The starting design is a nanobody that lays its CDR3 loop along a strand of the target, a cation transporter from Eubacteriales (possibly just one domain of it).

Target: MIFISKASVYFSLKHPEDQRNCEEIKRNLDSIPGVISVSISRDRDRVAVDYDTTGTGPDRLRNKLGECGCSIEAEHWQEHKM

Starting nanobody: QVQLQESGGGLVQAGGSLRLSCAASGTISNIDSMGWYRQAPGKEREFVAAISSSGRTNYADSVKGRFTISRDNAKNTVYLQMNSLKPEDTAVYYCAVRLRLSSDKEYFTYWGQGTQVTVSS

Numbering is sequential along each chain, not by an antibody scheme. All structures and binding effects here come from computation rather than measurement.

The binder's K105, Y107, T109 and framework W111 make backbone hydrogen bonds with the target's E79, W77, E75 and E73, respectively, like paired β-strands. Alongside them, the binder's L101, E106 and F108 gather around target H76, and its Y110 rests on target A74. Framework residues E44 and R45 meet a target helix at R62 and N63.

Each round makes substitutions in the parent sequence, the best design up to that point.

Q: The binder's Y110, in CDR3, rests on target A74. Is the Y110F variant predicted to bind more tightly than the parent sequence?

A: No, less tightly, and it has no reliable pose. Phenylalanine lacks only the hydroxyl, which has no evident hydrogen-bond partner on the target, so the contacts leave this loss unexplained.

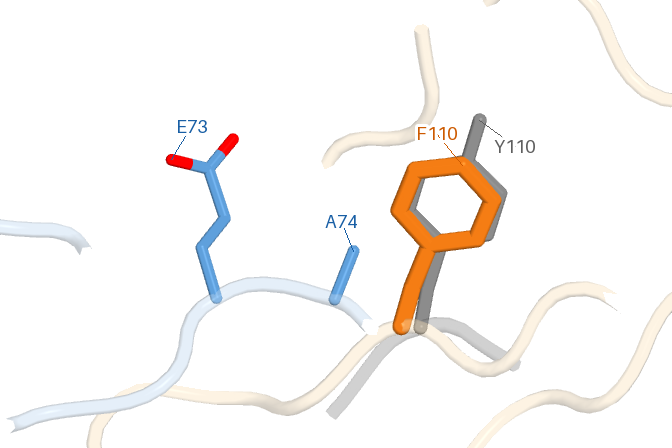
Y110F beside target E73 and A74, with the old side chain gray, the new one orange and target residues blue. Each close-up shows one of several predicted models, with close polar atoms joined by dashes; the text goes by what most predictions agree on, which may be fewer bonds.

Q: Is Y110P, at that same contact with target A74, likely to harm binding?

A: Yes, it is predicted to be harmful, and the binder's placement becomes uncertain. Proline removes the aromatic ring and restricts the backbone, which may disturb the strand pairing on either side.

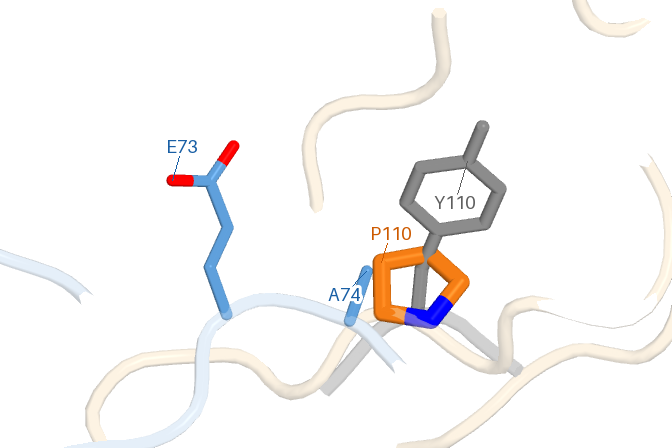
Y110P, overlaid on the parent's pose, near target E73 and A74.

Q: The binder's T109 pairs with target E75 through its backbone. Does T109G cost any predicted binding?

A: Yes, binding is lost in the model, and no dependable pose emerges. Glycine can make the same backbone bonds, but its flexibility probably makes an extended strand harder to hold.

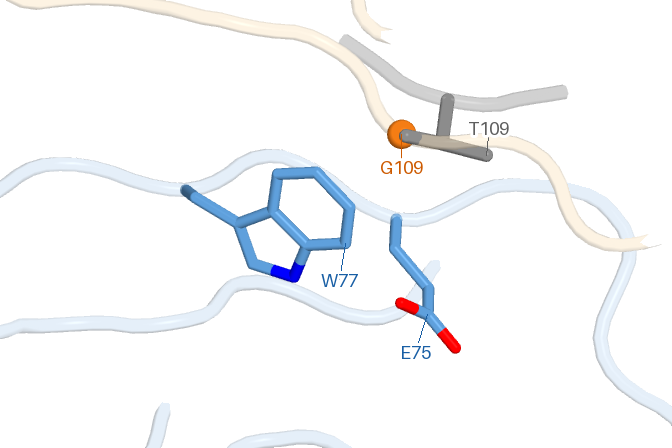
T109G with target E75 and W77.

Q: The binder's K105 pairs backbones with target E79, while its E106 hydrogen-bonds to target H76 and lies against H76 and Q78. Does K105Q with E106Y sacrifice binding strength?

A: Yes, predicted strength falls, and the complex cannot be modelled with confidence. The cause could be the lost positive charge near E79, the bulky ring beside H76, or both.

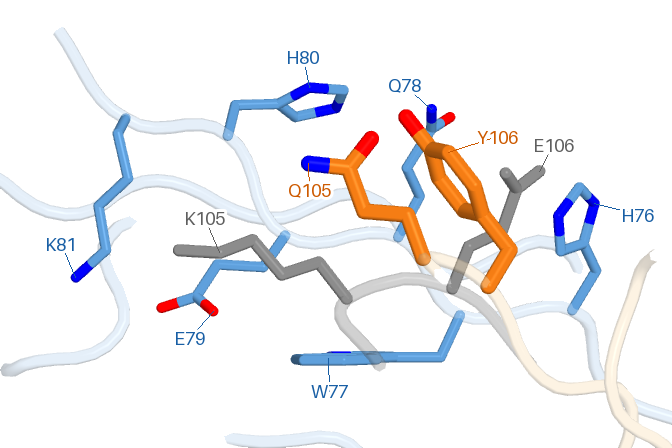
K105Q and E106Y, overlaid on the parent's pose, along target H76 to K81.

Q: The binder's K105 and T109 hold target E79 and E75 through backbone bonds. True or false: K105R with T109L would cost the binder some of its binding.

A: False; it gains predicted binding and becomes the parent sequence. The backbone bonds remain, R105 now lies against target E79 and K81 despite sharing K81's charge, and L109 touches E75. The added side-chain contact plausibly helps, though neither substitution can be credited alone.

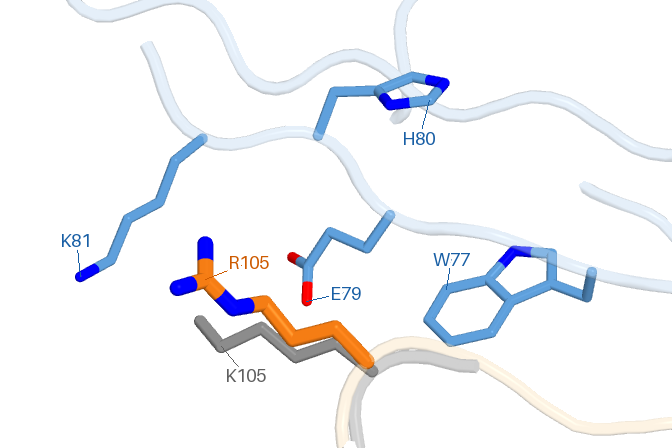
K105R near target W77, E79, H80 and K81.

Q: The binder's S54, in CDR2, has no steady target contact, while its L109 pairs with and leans on target E75. Would the S54G, L109G variant bind better or worse than the parent sequence?

A: Far worse, by prediction, with no trustworthy pose. Glycine at 109 is the likelier cause, since it also hurt on its own, but S54G may contribute.

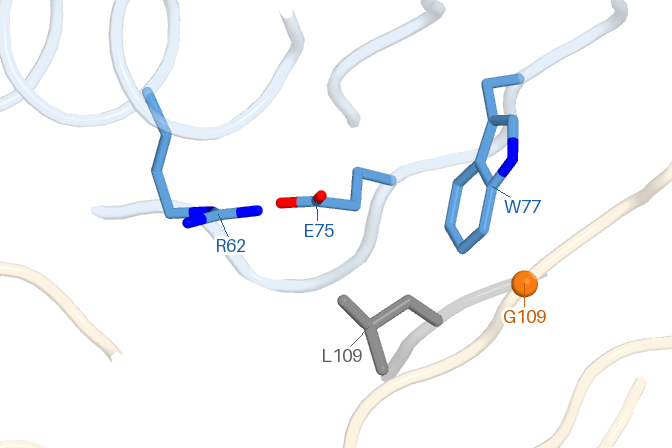
L109G with target R62, E75 and W77.

Q: The binder's L101, in CDR3, only grazes target H76. Its E106 now hydrogen-bonds to target H76 and Q78 and rests on Q78. Does the L101R, E106S variant bind more tightly than the parent sequence?

A: No, it is modelled to bind far less tightly, and its position is unresolved. Serine may be too short to keep the glutamate's bonds, and arginine brings bulk and charge to the same area.

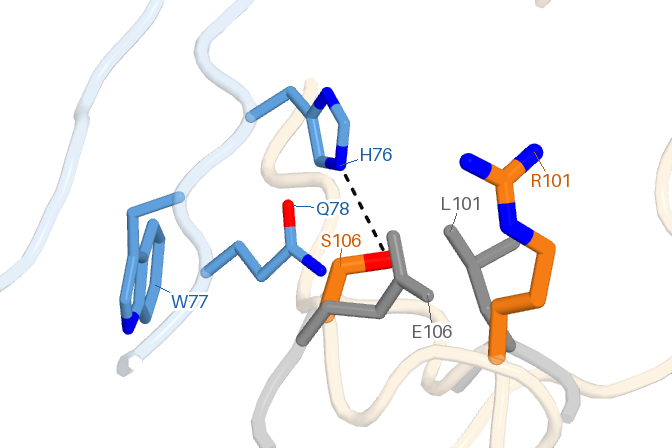
L101R and E106S near target H76, W77 and Q78.

Q: Is E106S alone, at the binder residue bonded to target H76 and Q78, likely to harm binding?

A: Yes, the predicted harm is large, and again there is no reliable pose. L101R is therefore not needed for a large loss. In this parent sequence, the glutamate's hydrogen bonds appear to matter.

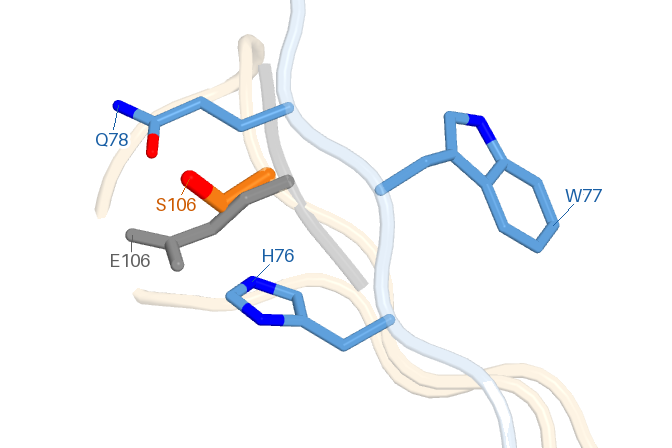
E106S near target H76, W77 and Q78.

Q: The binder's Y107 pairs with and lies against target W77, and its F108 rests on target H76. Does Y107L with F108P cost any binding?

A: Yes, much of the predicted binding is lost, along with any clear pose. Both aromatic rings disappear and a proline enters the middle of the paired strand, so either lost packing or a distorted backbone could be responsible.

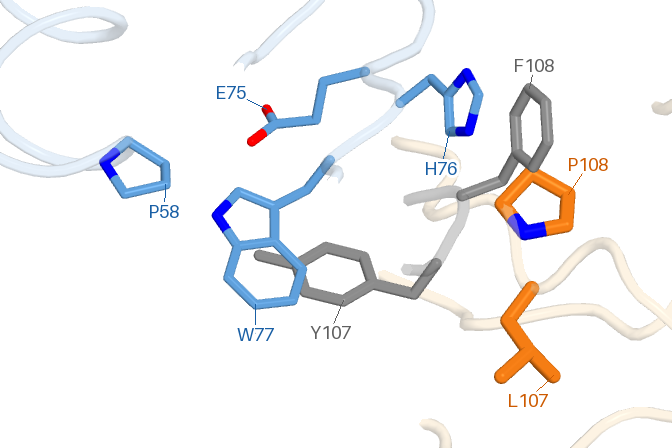
Y107L and F108P, overlaid on the parent's pose, with target P58, E75, H76 and W77.

Q: The binder's R105 pairs with target E79 and touches E79 and K81, while its F108 covers target H76. Does R105A with F108G sacrifice binding strength?

A: Yes, computed strength drops sharply, and the docking is uncertain. Stripping both large side chains probably removes useful contact surface, and glycine may also loosen the strand.

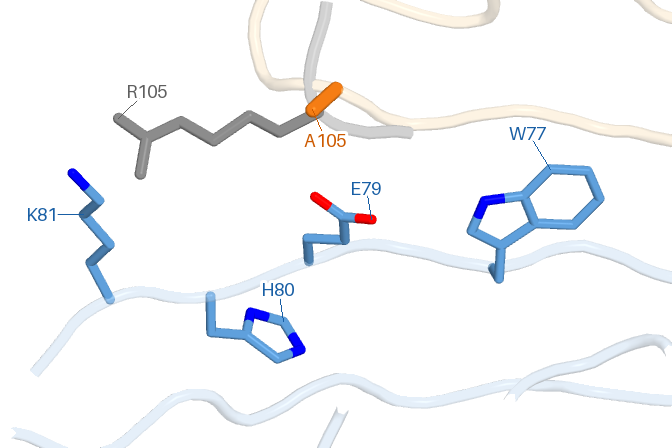
R105A near target W77, E79, H80 and K81.

Q: The binder's L109 pairs with and touches target E75, and its Y110 sits on target A74. True or false: L109G with Y110F would cost some binding.

A: True, the predicted loss is large, and no convincing pose is found. Glycine at 109 and phenylalanine at 110 each hurt the starting design, so both may contribute.

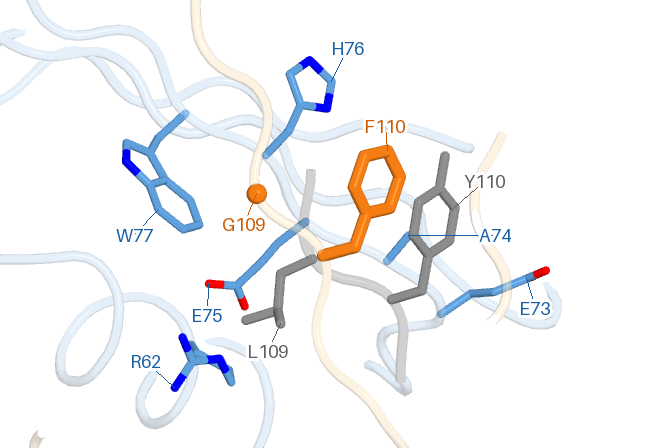
L109G and Y110F with target R62 and E73 to W77.

Q: The binder's F108 and Y110 lie on target H76 and A74, respectively. Would the F108N, Y110F variant bind better or worse than the parent sequence?

A: It is expected to bind far worse and cannot be placed reliably. A small, polar asparagine may cover H76 poorly, but its effect cannot be separated from that of Y110F.

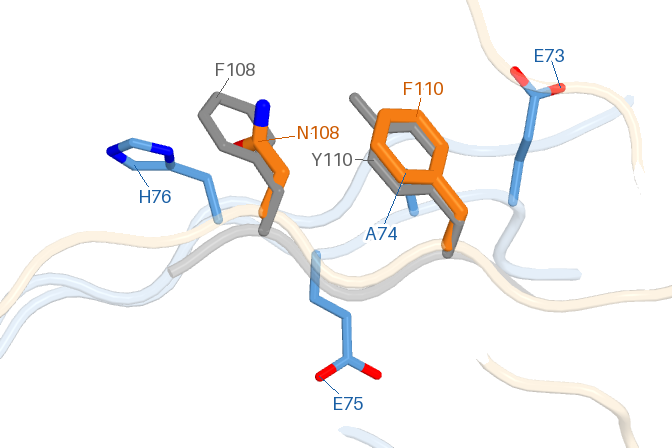
F108N and Y110F along target E73 to H76.

Q: The binder's E106 hydrogen-bonds to target H76 and Q78, and its L109 pairs with and touches target E75. Does the E106S, L109I variant bind more tightly than the parent sequence?

A: Yes, it is predicted to bind more tightly and becomes the parent sequence. S106 rests on Q78 without the hydrogen bonds, and I109 keeps just the backbone pairing with E75. Elsewhere, binder Y107 gains a hydrogen bond to E75, binder Q39 replaces E44 in bonding to target N63, and E44 sits near the like-charged target D59.

Since E106S alone was very damaging, L109I makes the difference in this background. Isoleucine branches at the β-carbon and favors extended strands, so it may steady the pairing.

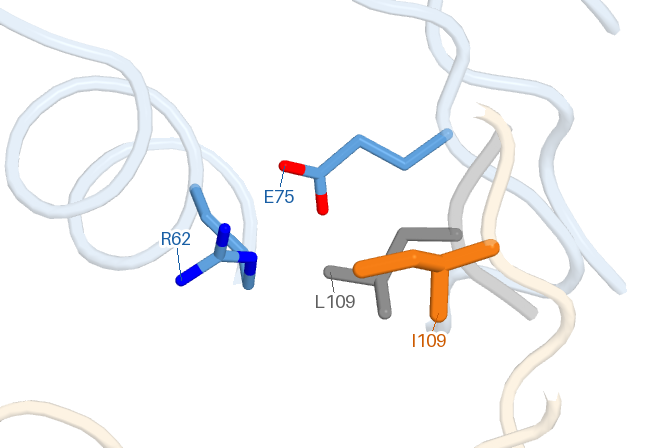
L109I with target R62 and E75.

Q: The binder's F108 now rests on both target A74 and H76. Is F108E likely to harm binding?

A: Yes, it is computed to be harmful. The binder still docks, but E108 only brushes target E75 and H76. The ring's packing is probably missed, and a negative charge may be unwelcome beside this acidic strand.

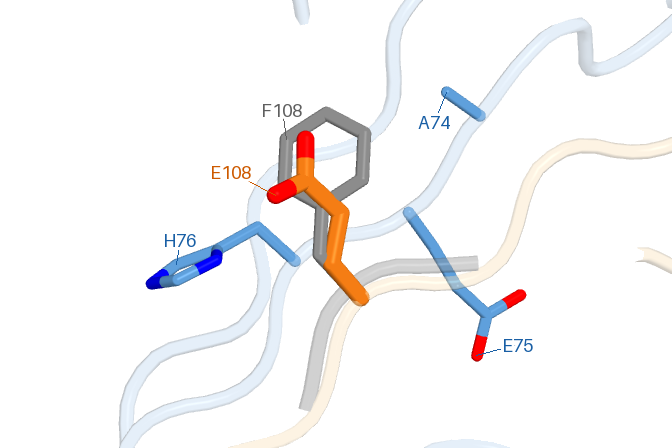
F108E with target A74, E75 and H76.

Q: The binder's L101 skims target H76. Its R105 pairs with target E79, now forms a salt bridge with it too, and touches target K81. Does L101F with R105Y cost any binding?

A: Yes, the modelled loss is large, and no pose is dependable. Tyrosine cannot form the salt bridge, a plausible cause, although the larger ring at 101 could also crowd the loop.

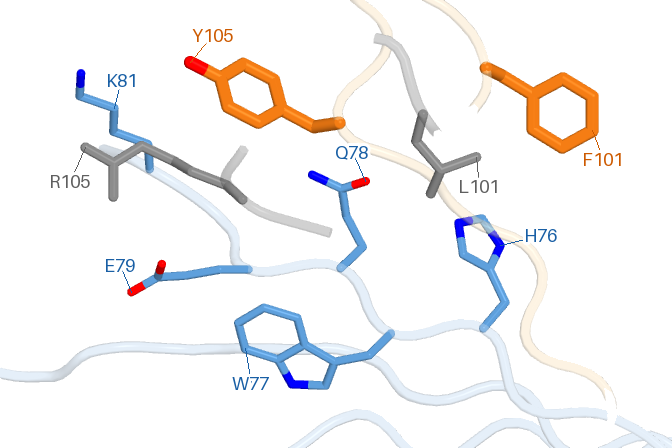
L101F and R105Y, overlaid on the parent's pose, with target H76 to E79 and K81.

Q: The binder's S106 rests against target Q78. Does S106Q sacrifice binding strength?

A: No, predicted strength improves, and this variant becomes the parent sequence. Q106 keeps the Q78 contact and restores a hydrogen bond to target H76. Glutamine has glutamate's reach without its charge, and that reach probably explains its advantage over serine.

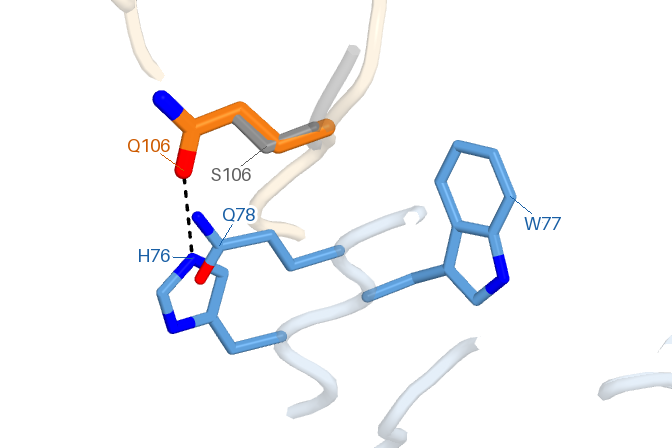
S106Q near target H76, W77 and Q78.

Q: The binder's I109 pairs backbones with target E75, and its Y110 lies on target A74. True or false: I109F with Y110F would cost some binding.

A: True, predicted binding falls steeply, leaving the pose in doubt. A ring at 109 may be too bulky, but Y110F is unfavorable alone, so the blame cannot be assigned.

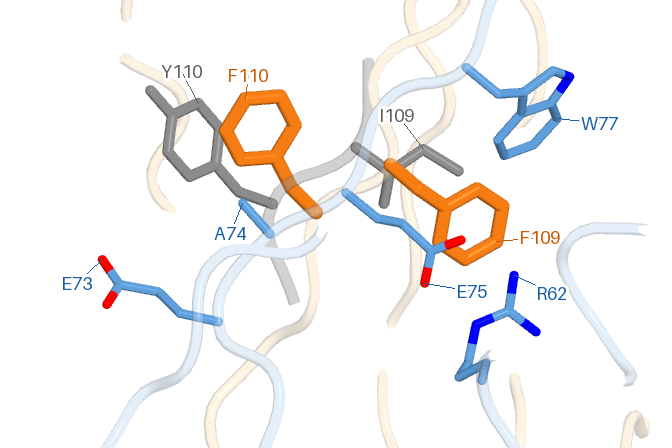
I109F and Y110F with target R62, E73, A74, E75 and W77.

The best design overall is the S106Q variant, which differs from the start by K105R, E106Q and T109I. It is predicted to bind far better than the start, with a confidently modelled interface.

Final nanobody: QVQLQESGGGLVQAGGSLRLSCAASGTISNIDSMGWYRQAPGKEREFVAAISSSGRTNYADSVKGRFTISRDNAKNTVYLQMNSLKPEDTAVYYCAVRLRLSSDRQYFIYWGQGTQVTVSS

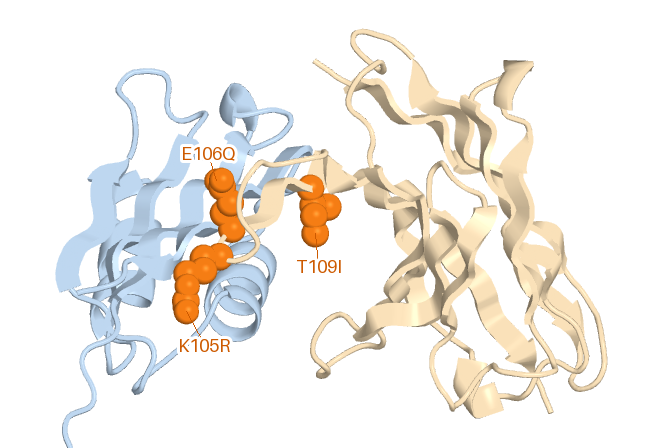
The whole final complex, with the target pale blue, the binder pale orange and side chains that differ from the start as orange spheres.

Against this target, the predictions favor an extended CDR3 whose backbone at 105, 107, 109 and 111 pairs with target E79, W77, E75 and E73. In the best design, arginine at binder position 105 adds a salt bridge to E79, and a long polar side chain at 106, glutamine, reaches H76 and Q78. Isoleucine is favored at 109, perhaps for supporting the strand's shape.

The favored binder also keeps its aromatic residues: Y107 against target E75 and W77, F108 over A74 and H76, and Y110 on A74. Its framework, never varied here, completes the interface, with W111 on target I72 to E75, W111 and G112 bonding to K14, and Q39, E44 and R45 against the helix at D59, R62 and N63.

The predictions disfavor glycine or proline in the paired strand, glutamate at 108, and even the modest change to phenylalanine at 110. Variants lacking a positive charge at 105 also fare worse, though each carries another substitution. Serine at 106 is disfavored with leucine at 109 yet tolerated with isoleucine, so each side chain is best judged together with its neighbors.